Side-chain changes in a minibinder against a bacterial sigma factor

A tyrosine on one of the target's helices offers a binder both an aromatic ring to lean on and a hydroxyl for hydrogen bonds. Around it lie more aromatics, methionines and several arginines. The target is a sigma-70 family RNA polymerase sigma factor from Bacillaceae, and its partner is a 69-residue minibinder.

Target sequence: MTRISTKDFRNLPIEKWNVTTFREYLKHEHEERYKIPYVTRSYAMEGRMLKMSLAEYNQEVLKRFIDACFADYKPTREYPGLNFAFMYSYMRSRLLPRVLEEIRRKEARLSQNTEYIEVSTEEIIDYL

Starting binder: QSFFDQLKRLFDGDRSKLYELVKRMVDDGVSLEDFLAMMSQLAEQSQGDDAQPFIHDALDYFMELKNQQ

Backbone model:
Amino acid sequence: MTRISTKDFRNLPIEKWNVTTFREYLKHEHEERYKIPYVTRSYAMEGRMLKMSLAEYNQEVLKRFIDACFADYKPTREYPGLNFAFMYSYMRSRLLPRVLEEIRRKEARLSQNTEYIEVSTEEIIDYL
Amino acid sequence: QSFFDQLKRLFDGDRSKLYELVKRMVDDGVSLEDFLAMMSQLAEQSQGDDAQPFIHDALDYFMELKNQQ
Repeated sequence: MTRISTKDFRNLPIEKWNVTTFREYLKHEHEERYKIPYVTRSYAMEGRMLKMSLAEYNQEVLKRFIDACFADYKPTREYPGLNFAFMYSYMRSRLLPRVLEEIRRKEARLSQNTEYIEVSTEEIIDYL
Repeated sequence: QSFFDQLKRLFDGDRSKLYELVKRMVDDGVSLEDFLAMMSQLAEQSQGDDAQPFIHDALDYFMELKNQQ
């Protein structure tokens, strides 16, 4: 039985992604979108940032945040690409709350189905 | 007046002053976590993308200096 490599973001379930998986994802997405290699001054420091993000949130939040950062970034002549250090430091304050709100709304819709049933019963009784 | 606007006024748009500040932070033992918190605060007070090159430069230099320690 062959285990899926932690580098294999294409086949590894999101719940099993670790820092290594996210590094490979960042490199791949960056090269696909900007056609230039991913560059960082320190993979070790970015690894710490990724680990802090996973400790505070989870893999789904982090992936959605990274995707939002790539979609939002406007390349310049000086900086035709970006890296996780820039995402985490500069882009996080604006984009991460949006990601968290999207997830919260998804969860609220699921709870709303249960809450609607409870509220509907209560509303009928109290509407007198 | 945002914290970023105050910082930009101090630098007079000169990236050499930014590099001097970052070097002093590293020499004073500012941690990666504290540096990232400062960068996040700058980003929150930014109203556009004109801060982007300063943040890129500051991050690159901080990480470069920390790698040399």

That tyrosine is target Tyr90, and the binder faces the site mainly with helices 3 and 4. Residues belong to the binder unless marked as the target's. The structures and binding effects described here, however plausible, are only predictions.

Each step modifies the current lead, initially the starting binder. Step 1 combines Leu36Lys, Asp57Arg and Leu59Lys. Leu36 rests on target Met49, Tyr88 and Ser89, Asp57 hydrogen-bonds to target Tyr79, and Leu59 lies against target Phe86 and Ser89. Our model estimates that the changes greatly diminish binding. No reliable complex emerges, probably because charges replace leucines on a largely nonpolar surface.

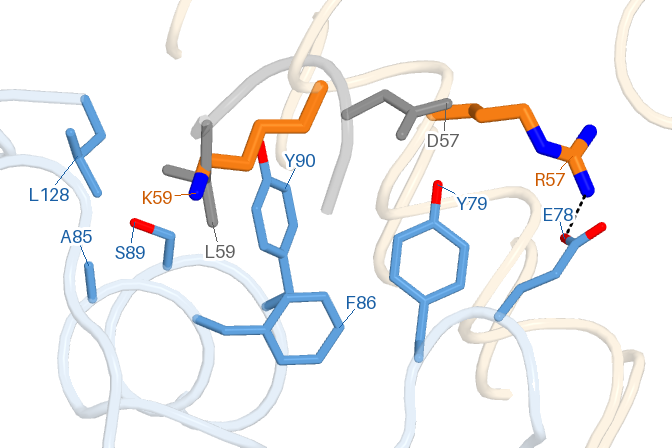
Asp57Arg and Leu59Lys near target Glu78, Tyr79 and Phe86, with old side chains gray, new ones orange and target residues blue. Here and below, any dashes link polar atoms that lie close in one sampled model; the discussion ignores those that don't recur across predictions.

Step 2 makes Gln52Phe and Asp60Ser in helix 4, where Gln52 touches target Tyr73 and Phe86, and Asp60 meets target Arg41. Applied to the current lead, the pair is predicted to disfavor binding. Phe52 reaches target Tyr73, Tyr79 and Tyr90, but His56 loses its hydrogen bond to target Tyr73 and Ser60 hardly reaches the arginine. Either loss could matter.

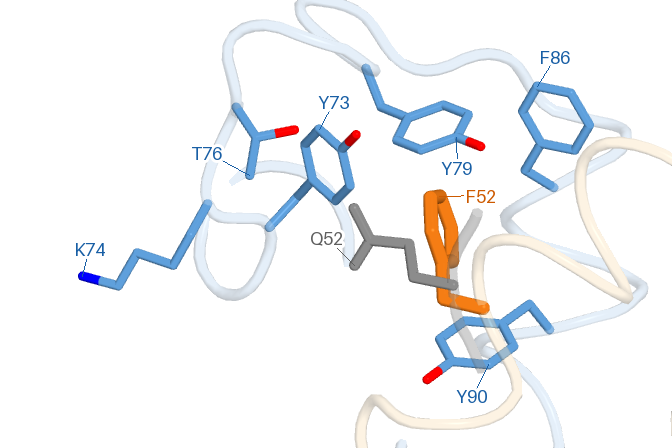
Gln52Phe among target Tyr73, Tyr79, Phe86 and Tyr90.

Step 3 tries Met39Thr, Asp57Glu and Asn67Ser. Met39 grazes target Ser89, Asp57 bonds to target Tyr79, and Asn67 hydrogen-bonds to target Ser42 and the backbone of target Arg41. Note that the trio is expected to weaken the complex severely. The binder has no dependable placement, leaving the cause unresolved.

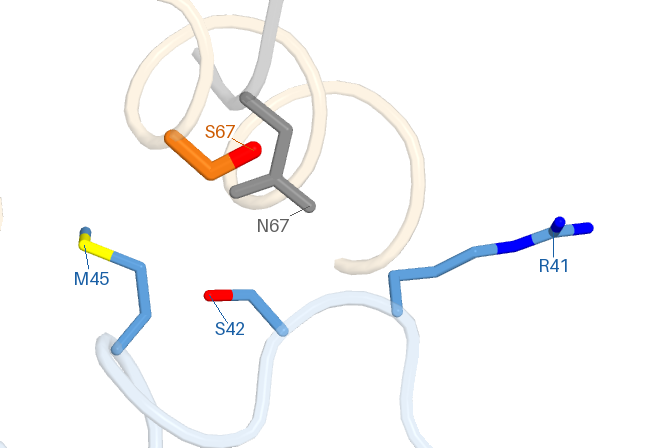
Asn67Ser beside target Arg41, Ser42 and Met45.

Step 4 pairs Ala51Gly and Lys66Ile, at opposite ends of helix 4. Ala51 brushes target Tyr90, and Lys66 lies on target Met45. With these changes, the modelled binder holds the target less firmly. Its position is uncertain, though glycine may loosen the helix.

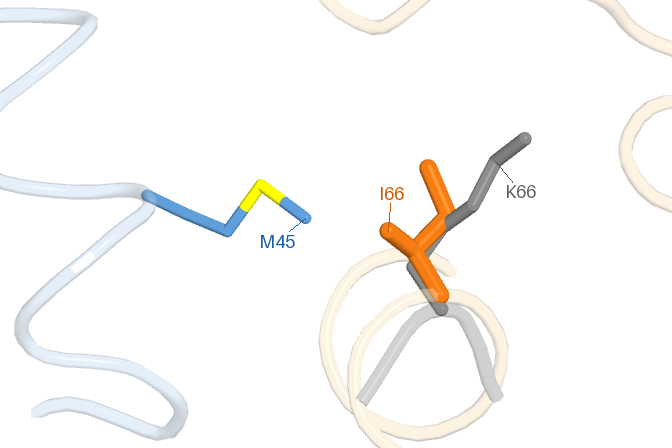
Lys66Ile beside target Met45.

Step 5 brings Ser40Gln, Glu64Lys and Asn67Lys. Ser40 skims target Arg92, while Glu64 and Asn67 engage target Arg41 by salt bridge and hydrogen bond respectively. The variant shows essentially unchanged predicted binding and is set aside. Gln40 hydrogen-bonds to target Arg92, perhaps offsetting the bonds both lysines give up.

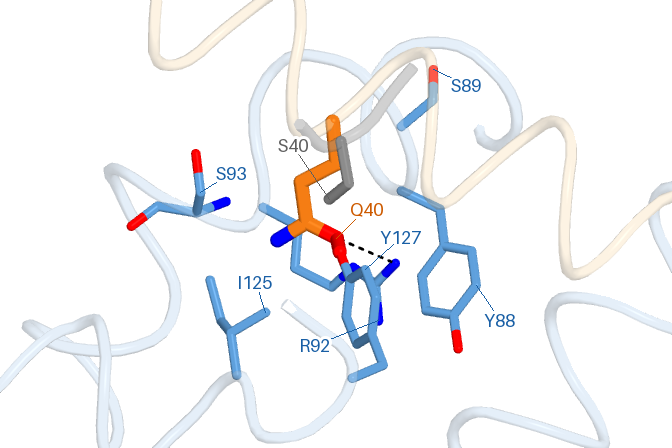
Ser40Gln near target Ser89, Arg92 and Ser93.

Step 6 introduces Asp49Tyr, His56Gly and Met63Asn. Asp49 grazes target Tyr90, His56 nestles among target Tyr73, Tyr79, Leu82 and Phe86, and Met63 covers target Ser42, Met45 and Ala85. With these in place, computed binding is far weaker than for the current lead. No clear arrangement results, plausibly because two well-packed side chains are gone.

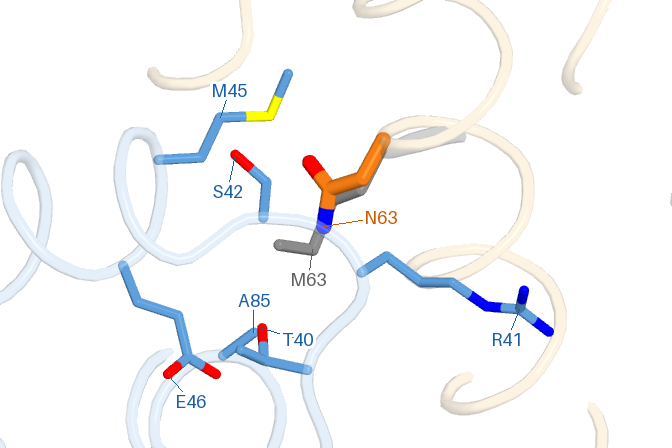
Met63Asn, overlaid on the earlier design's pose, near target Ser42, Met45 and Ala85.

Step 7 makes Arg15Lys and Ala43Gln. Arg15, in a loop, forms a salt bridge with target Glu78, and Ala43 sits against target Tyr90. Our model estimates that the pair sharply diminishes binding. There is no trustworthy structure, but glutamine may be too large beside the tyrosine.

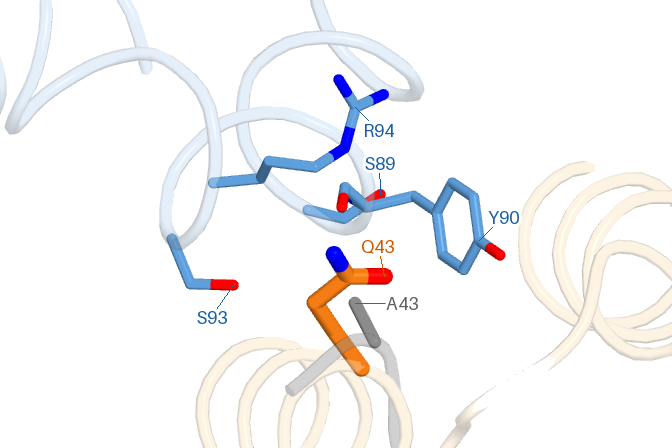
Ala43Gln near target Ser89, Tyr90 and Ser93.

Step 8 tests Arg15Tyr and Leu36Arg, replacing the partner of target Glu78 and the leucine on target Met49 and Tyr88. Applied to the current lead, they are predicted to disfavor binding strongly. The binder finds no settled position. Arg36 might be repelled by nearby target Arg48, and the salt bridge is also forfeited.

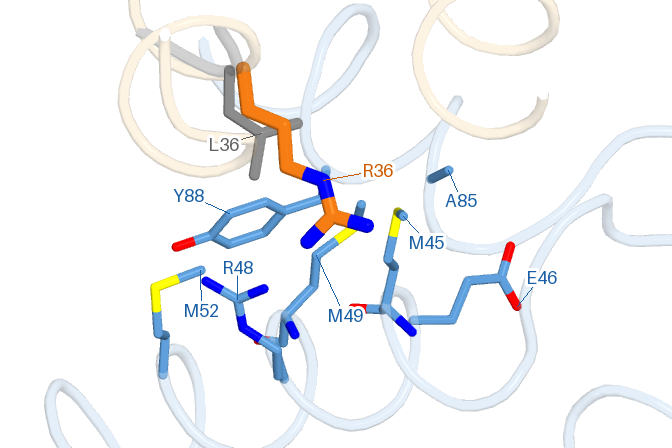
Leu36Arg, overlaid on the earlier design's pose, near target Arg48, Met49 and Tyr88.

Step 9 combines Met39Leu in helix 3 with Ser46Asn in the following loop. The old residues only graze target Ser89 and Tyr90 respectively. Note that the pair is expected to strengthen the complex greatly. Leu39 now sits against target Ser89, whose backbone gains a hydrogen bond from Ser40, and Ala51 and Leu59 settle onto target Tyr90 and Ala85, although the Arg15 salt bridge goes. Asn46 stays marginal, so leucine may be seating the helix better, but neither change is tested alone. Both are carried forward.

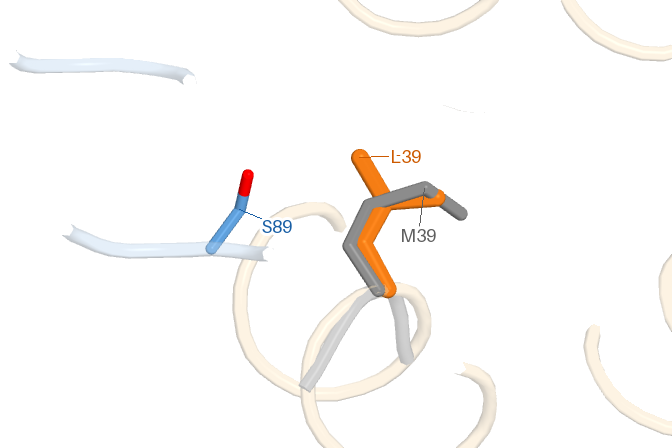
Met39Leu beside target Ser89.

Step 10 puts Pro53Arg, Met63Phe and Leu65Phe into helix 4. Pro53 brushes target Tyr79, Met63 spans the patch around target Met45 and Ala85, and Leu65 has no lasting contact. With these changes, the modelled binder holds the target more firmly. Arg53 forms a salt bridge with target Glu78, Phe63 covers much the same patch, and Phe65 stays off the interface. Elsewhere, Gln47 gains a hydrogen bond to target Tyr90. Charge pairing and a broader nonpolar surface may both help, and all three changes join the current lead.

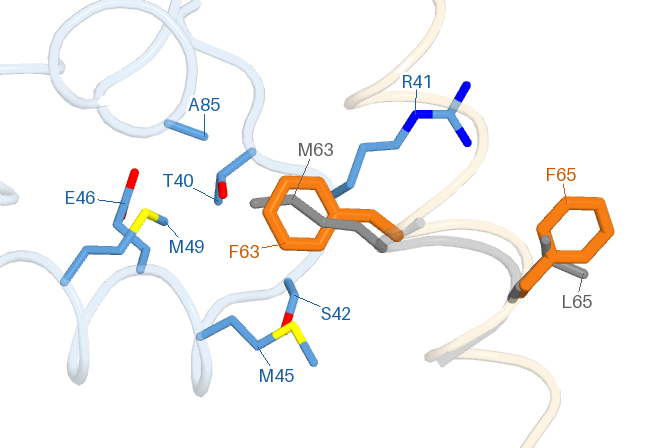
Met63Phe and Leu65Phe with target Arg41, Ser42, Met45 and Ala85.

Step 11 tries Arg15Lys and Asp49Glu, where neither residue now holds a steady contact. The variant shows about the same predicted binding and is not kept. Glu49 reaches target Thr76, apparently too peripheral a contact to matter.

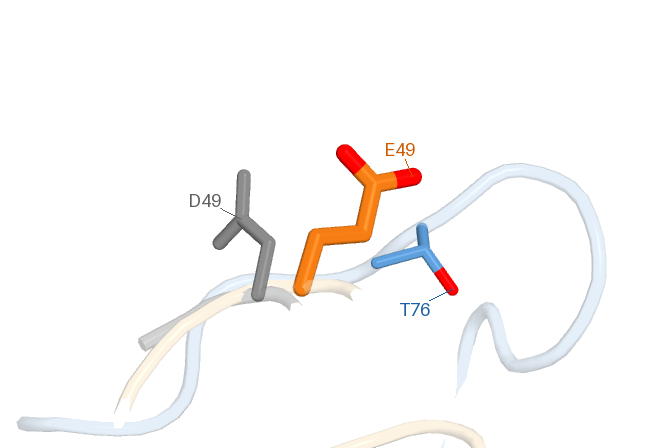
Asp49Glu beside target Thr76.

Step 12 makes Leu32Ser, Leu59Tyr and Glu64Asp. Leu32 leans on target Met45 and Arg48, Leu59 on target Ala85 and Phe86, and Glu64 is now free. With these in place, computed binding is far weaker than for the current lead. Ser32 loses target Arg48, and Tyr59 trades target Phe86 for target Arg41. Poorer packing probably outweighs the new salt bridge from Asp64 to target Arg41.

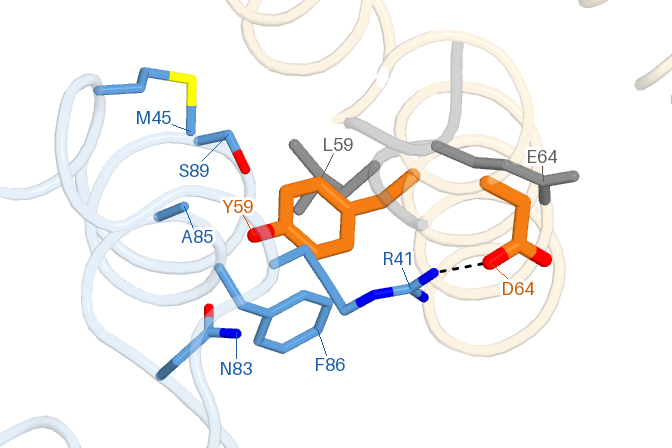
Leu59Tyr and Glu64Asp near target Arg41, Ala85 and Phe86.

Step 13 shortens three side chains with Glu33Asp, Gln47Ser and Ile55Val. Glu33 touches target Met52, Gln47 hydrogen-bonds to target Tyr90 and Arg94, and Ile55 lies on target Phe86 and Tyr90. Our model estimates that the set diminishes binding. Val55 keeps both rings and Asp33 pairs with target Arg48, so the lost Gln47 bonds are the likeliest cost.

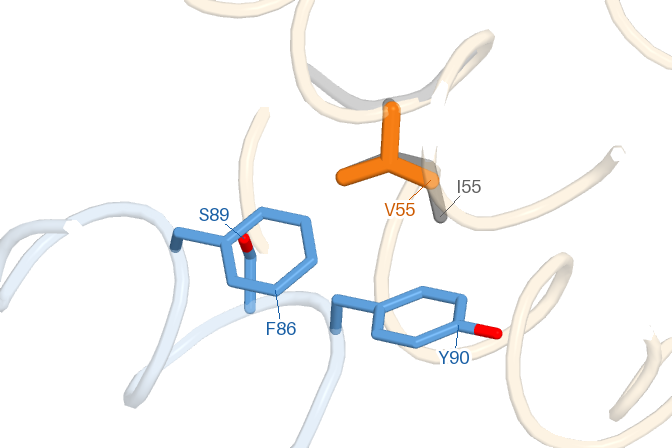
Ile55Val near target Phe86, Ser89 and Tyr90.

Step 14 combines Met38Phe, Ser40Gln and Asp49Glu. Of the old residues only Ser40 is engaged, hydrogen-bonding to target Arg92 and the backbone of target Ser89. Applied to the current lead, the set is predicted to be roughly neutral and is dropped. Gln40 keeps the arginine bond, which may suffice, while the others make little or no contact.

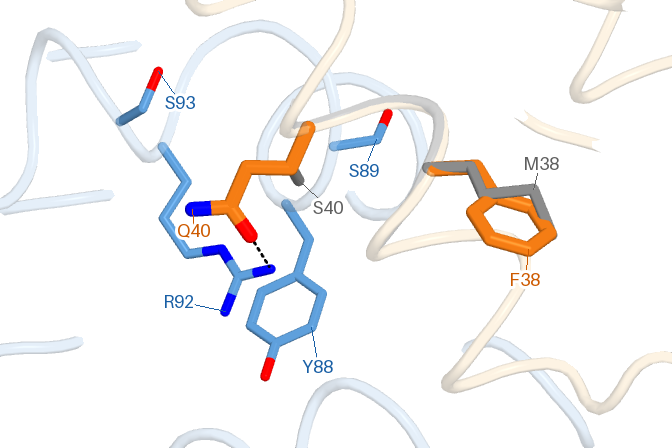
Ser40Gln and Met38Phe with target Ser89 and Arg92.

Step 15 brings Arg15Lys, Val22Ala and Ile55Phe. Only Ile55 is at the interface, on target Phe86 and Tyr90. Note that the changes are expected to leave the complex about as stable, so the current lead stays. Phe55 meets the same rings, suggesting room for bulk but little reward.

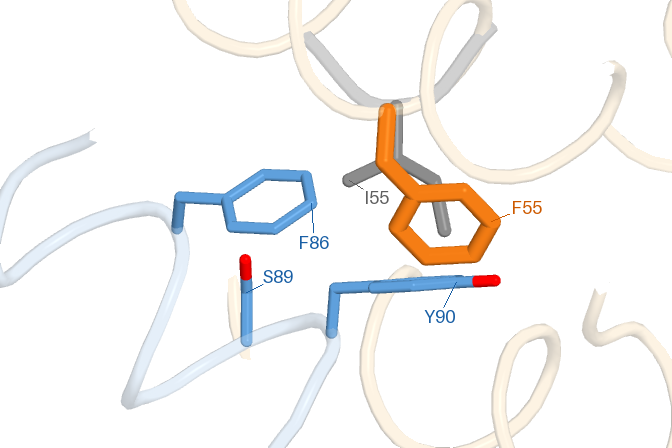
Ile55Phe near target Phe86, Ser89 and Tyr90.

Step 16 makes just Ser40Gln and Asp49Glu, replacing the serine bonded to target Ser89 and Arg92 and an unengaged aspartate. With this pair, the modelled binder holds the target about as firmly, and neither is retained. Gln40 again bonds to target Arg92, and the similar result implies that Met38Phe mattered little.

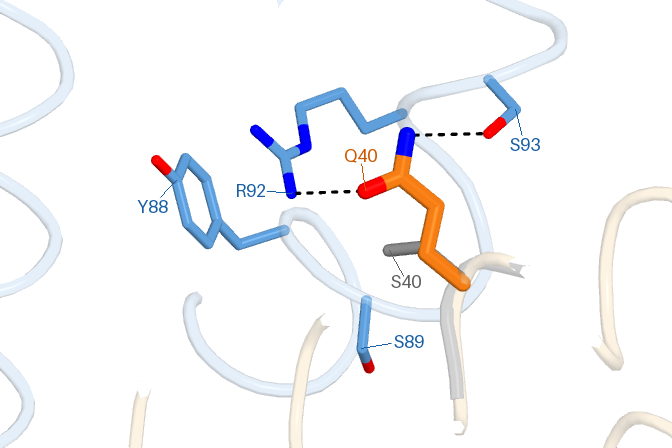
Ser40Gln near target Tyr88, Ser89 and Arg92.

Step 17 tests Leu36Glu and Asn46Asp. Leu36 rests on target Met49 and Tyr88, and Asn46 skims target Tyr90. The variant shows much the same predicted binding and is set aside. Glu36 preserves the packing and adds a salt bridge to target Arg92, while Asp46 remains marginal. That arginine may explain why an acid is tolerated here when variants carrying lysine or arginine fare badly.

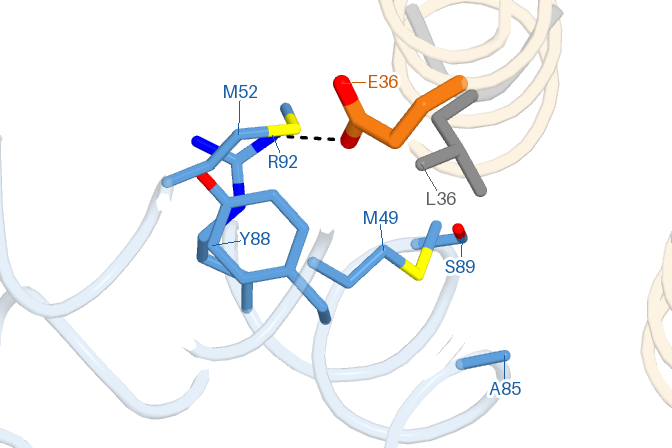
Leu36Glu among target Met49, Tyr88 and Arg92.

Step 18 introduces Glu33Gln, Glu44Arg and Asp57Glu. The old acids contact target Met52, Ser93 and Tyr79 respectively. With these in place, computed binding is far weaker than for the current lead. No convincing complex forms. Target arginines may repel Arg44, or the longer Glu57, shared with step 3, may fit poorly beside target Glu78.

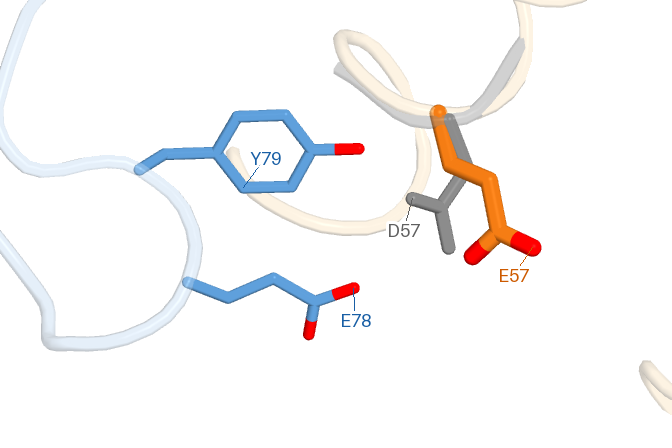
Asp57Glu, overlaid on the earlier design's pose, beside target Glu78 and Tyr79.

Step 19 pairs Leu39Tyr and Arg53Asn. Leu39 sits against target Ser89, and Arg53 bridges to target Glu78. Our model estimates that the pair greatly diminishes binding. Tyr39 still meets the serine, and Asn53 hydrogen-bonds to target Thr76 and Glu78. Lost charge pairing or added bulk may contribute, but the contacts do not explain so large a drop.

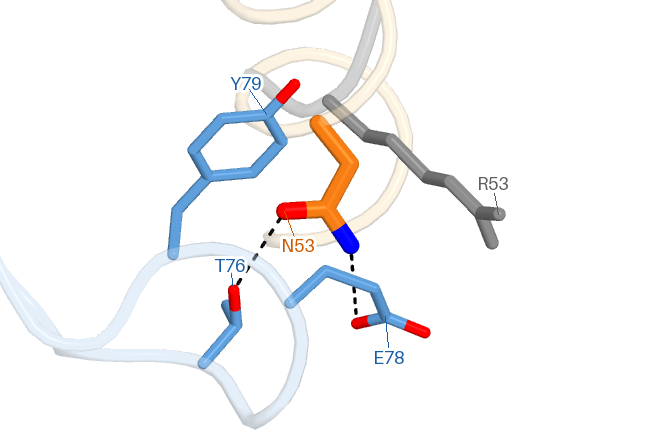
Arg53Asn near target Thr76, Glu78 and Tyr79.

The best design overall comes from step 10 and carries Met39Leu, Ser46Asn, Pro53Arg, Met63Phe and Leu65Phe. It is predicted to bind far better than the start, with a confidently modelled interface.

Final binder: QSFFDQLKRLFDGDRSKLYELVKRMVDDGVSLEDFLAMLSQLAEQNQGDDAQRFIHDALDYFFEFKNQQ

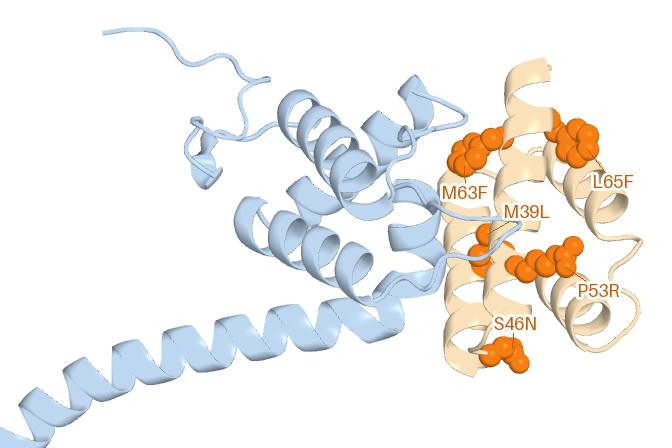
The final complex, with the target pale blue, the binder pale orange and side chains that differ from the start as orange spheres.

For this target, the predictions favor a nonpolar core, although grouped changes make each assignment an inference. Leu32 and Phe63 cover target Met45, Leu39 meets target Ser89, and Leu59 lies on target Ala85 and Phe86. His56 fits among the target's aromatics, while a small Ala43 and either isoleucine or phenylalanine at position 55 face target Tyr90. Position 36 accepts leucine or glutamate.

Around that core, the predictions favor polar side chains of suitable reach: serine or glutamine at position 40 for target Arg92, Gln47 for target Tyr90 and Arg94, Arg53 for target Glu78, Asp57 for target Tyr79, and Asp60 for target Arg41. They argue against positive charge at positions 36, 44 and 59, tyrosine at 39 or 59, replacing Asp57, and trimming the side chains at 32, 47, 56 and 63.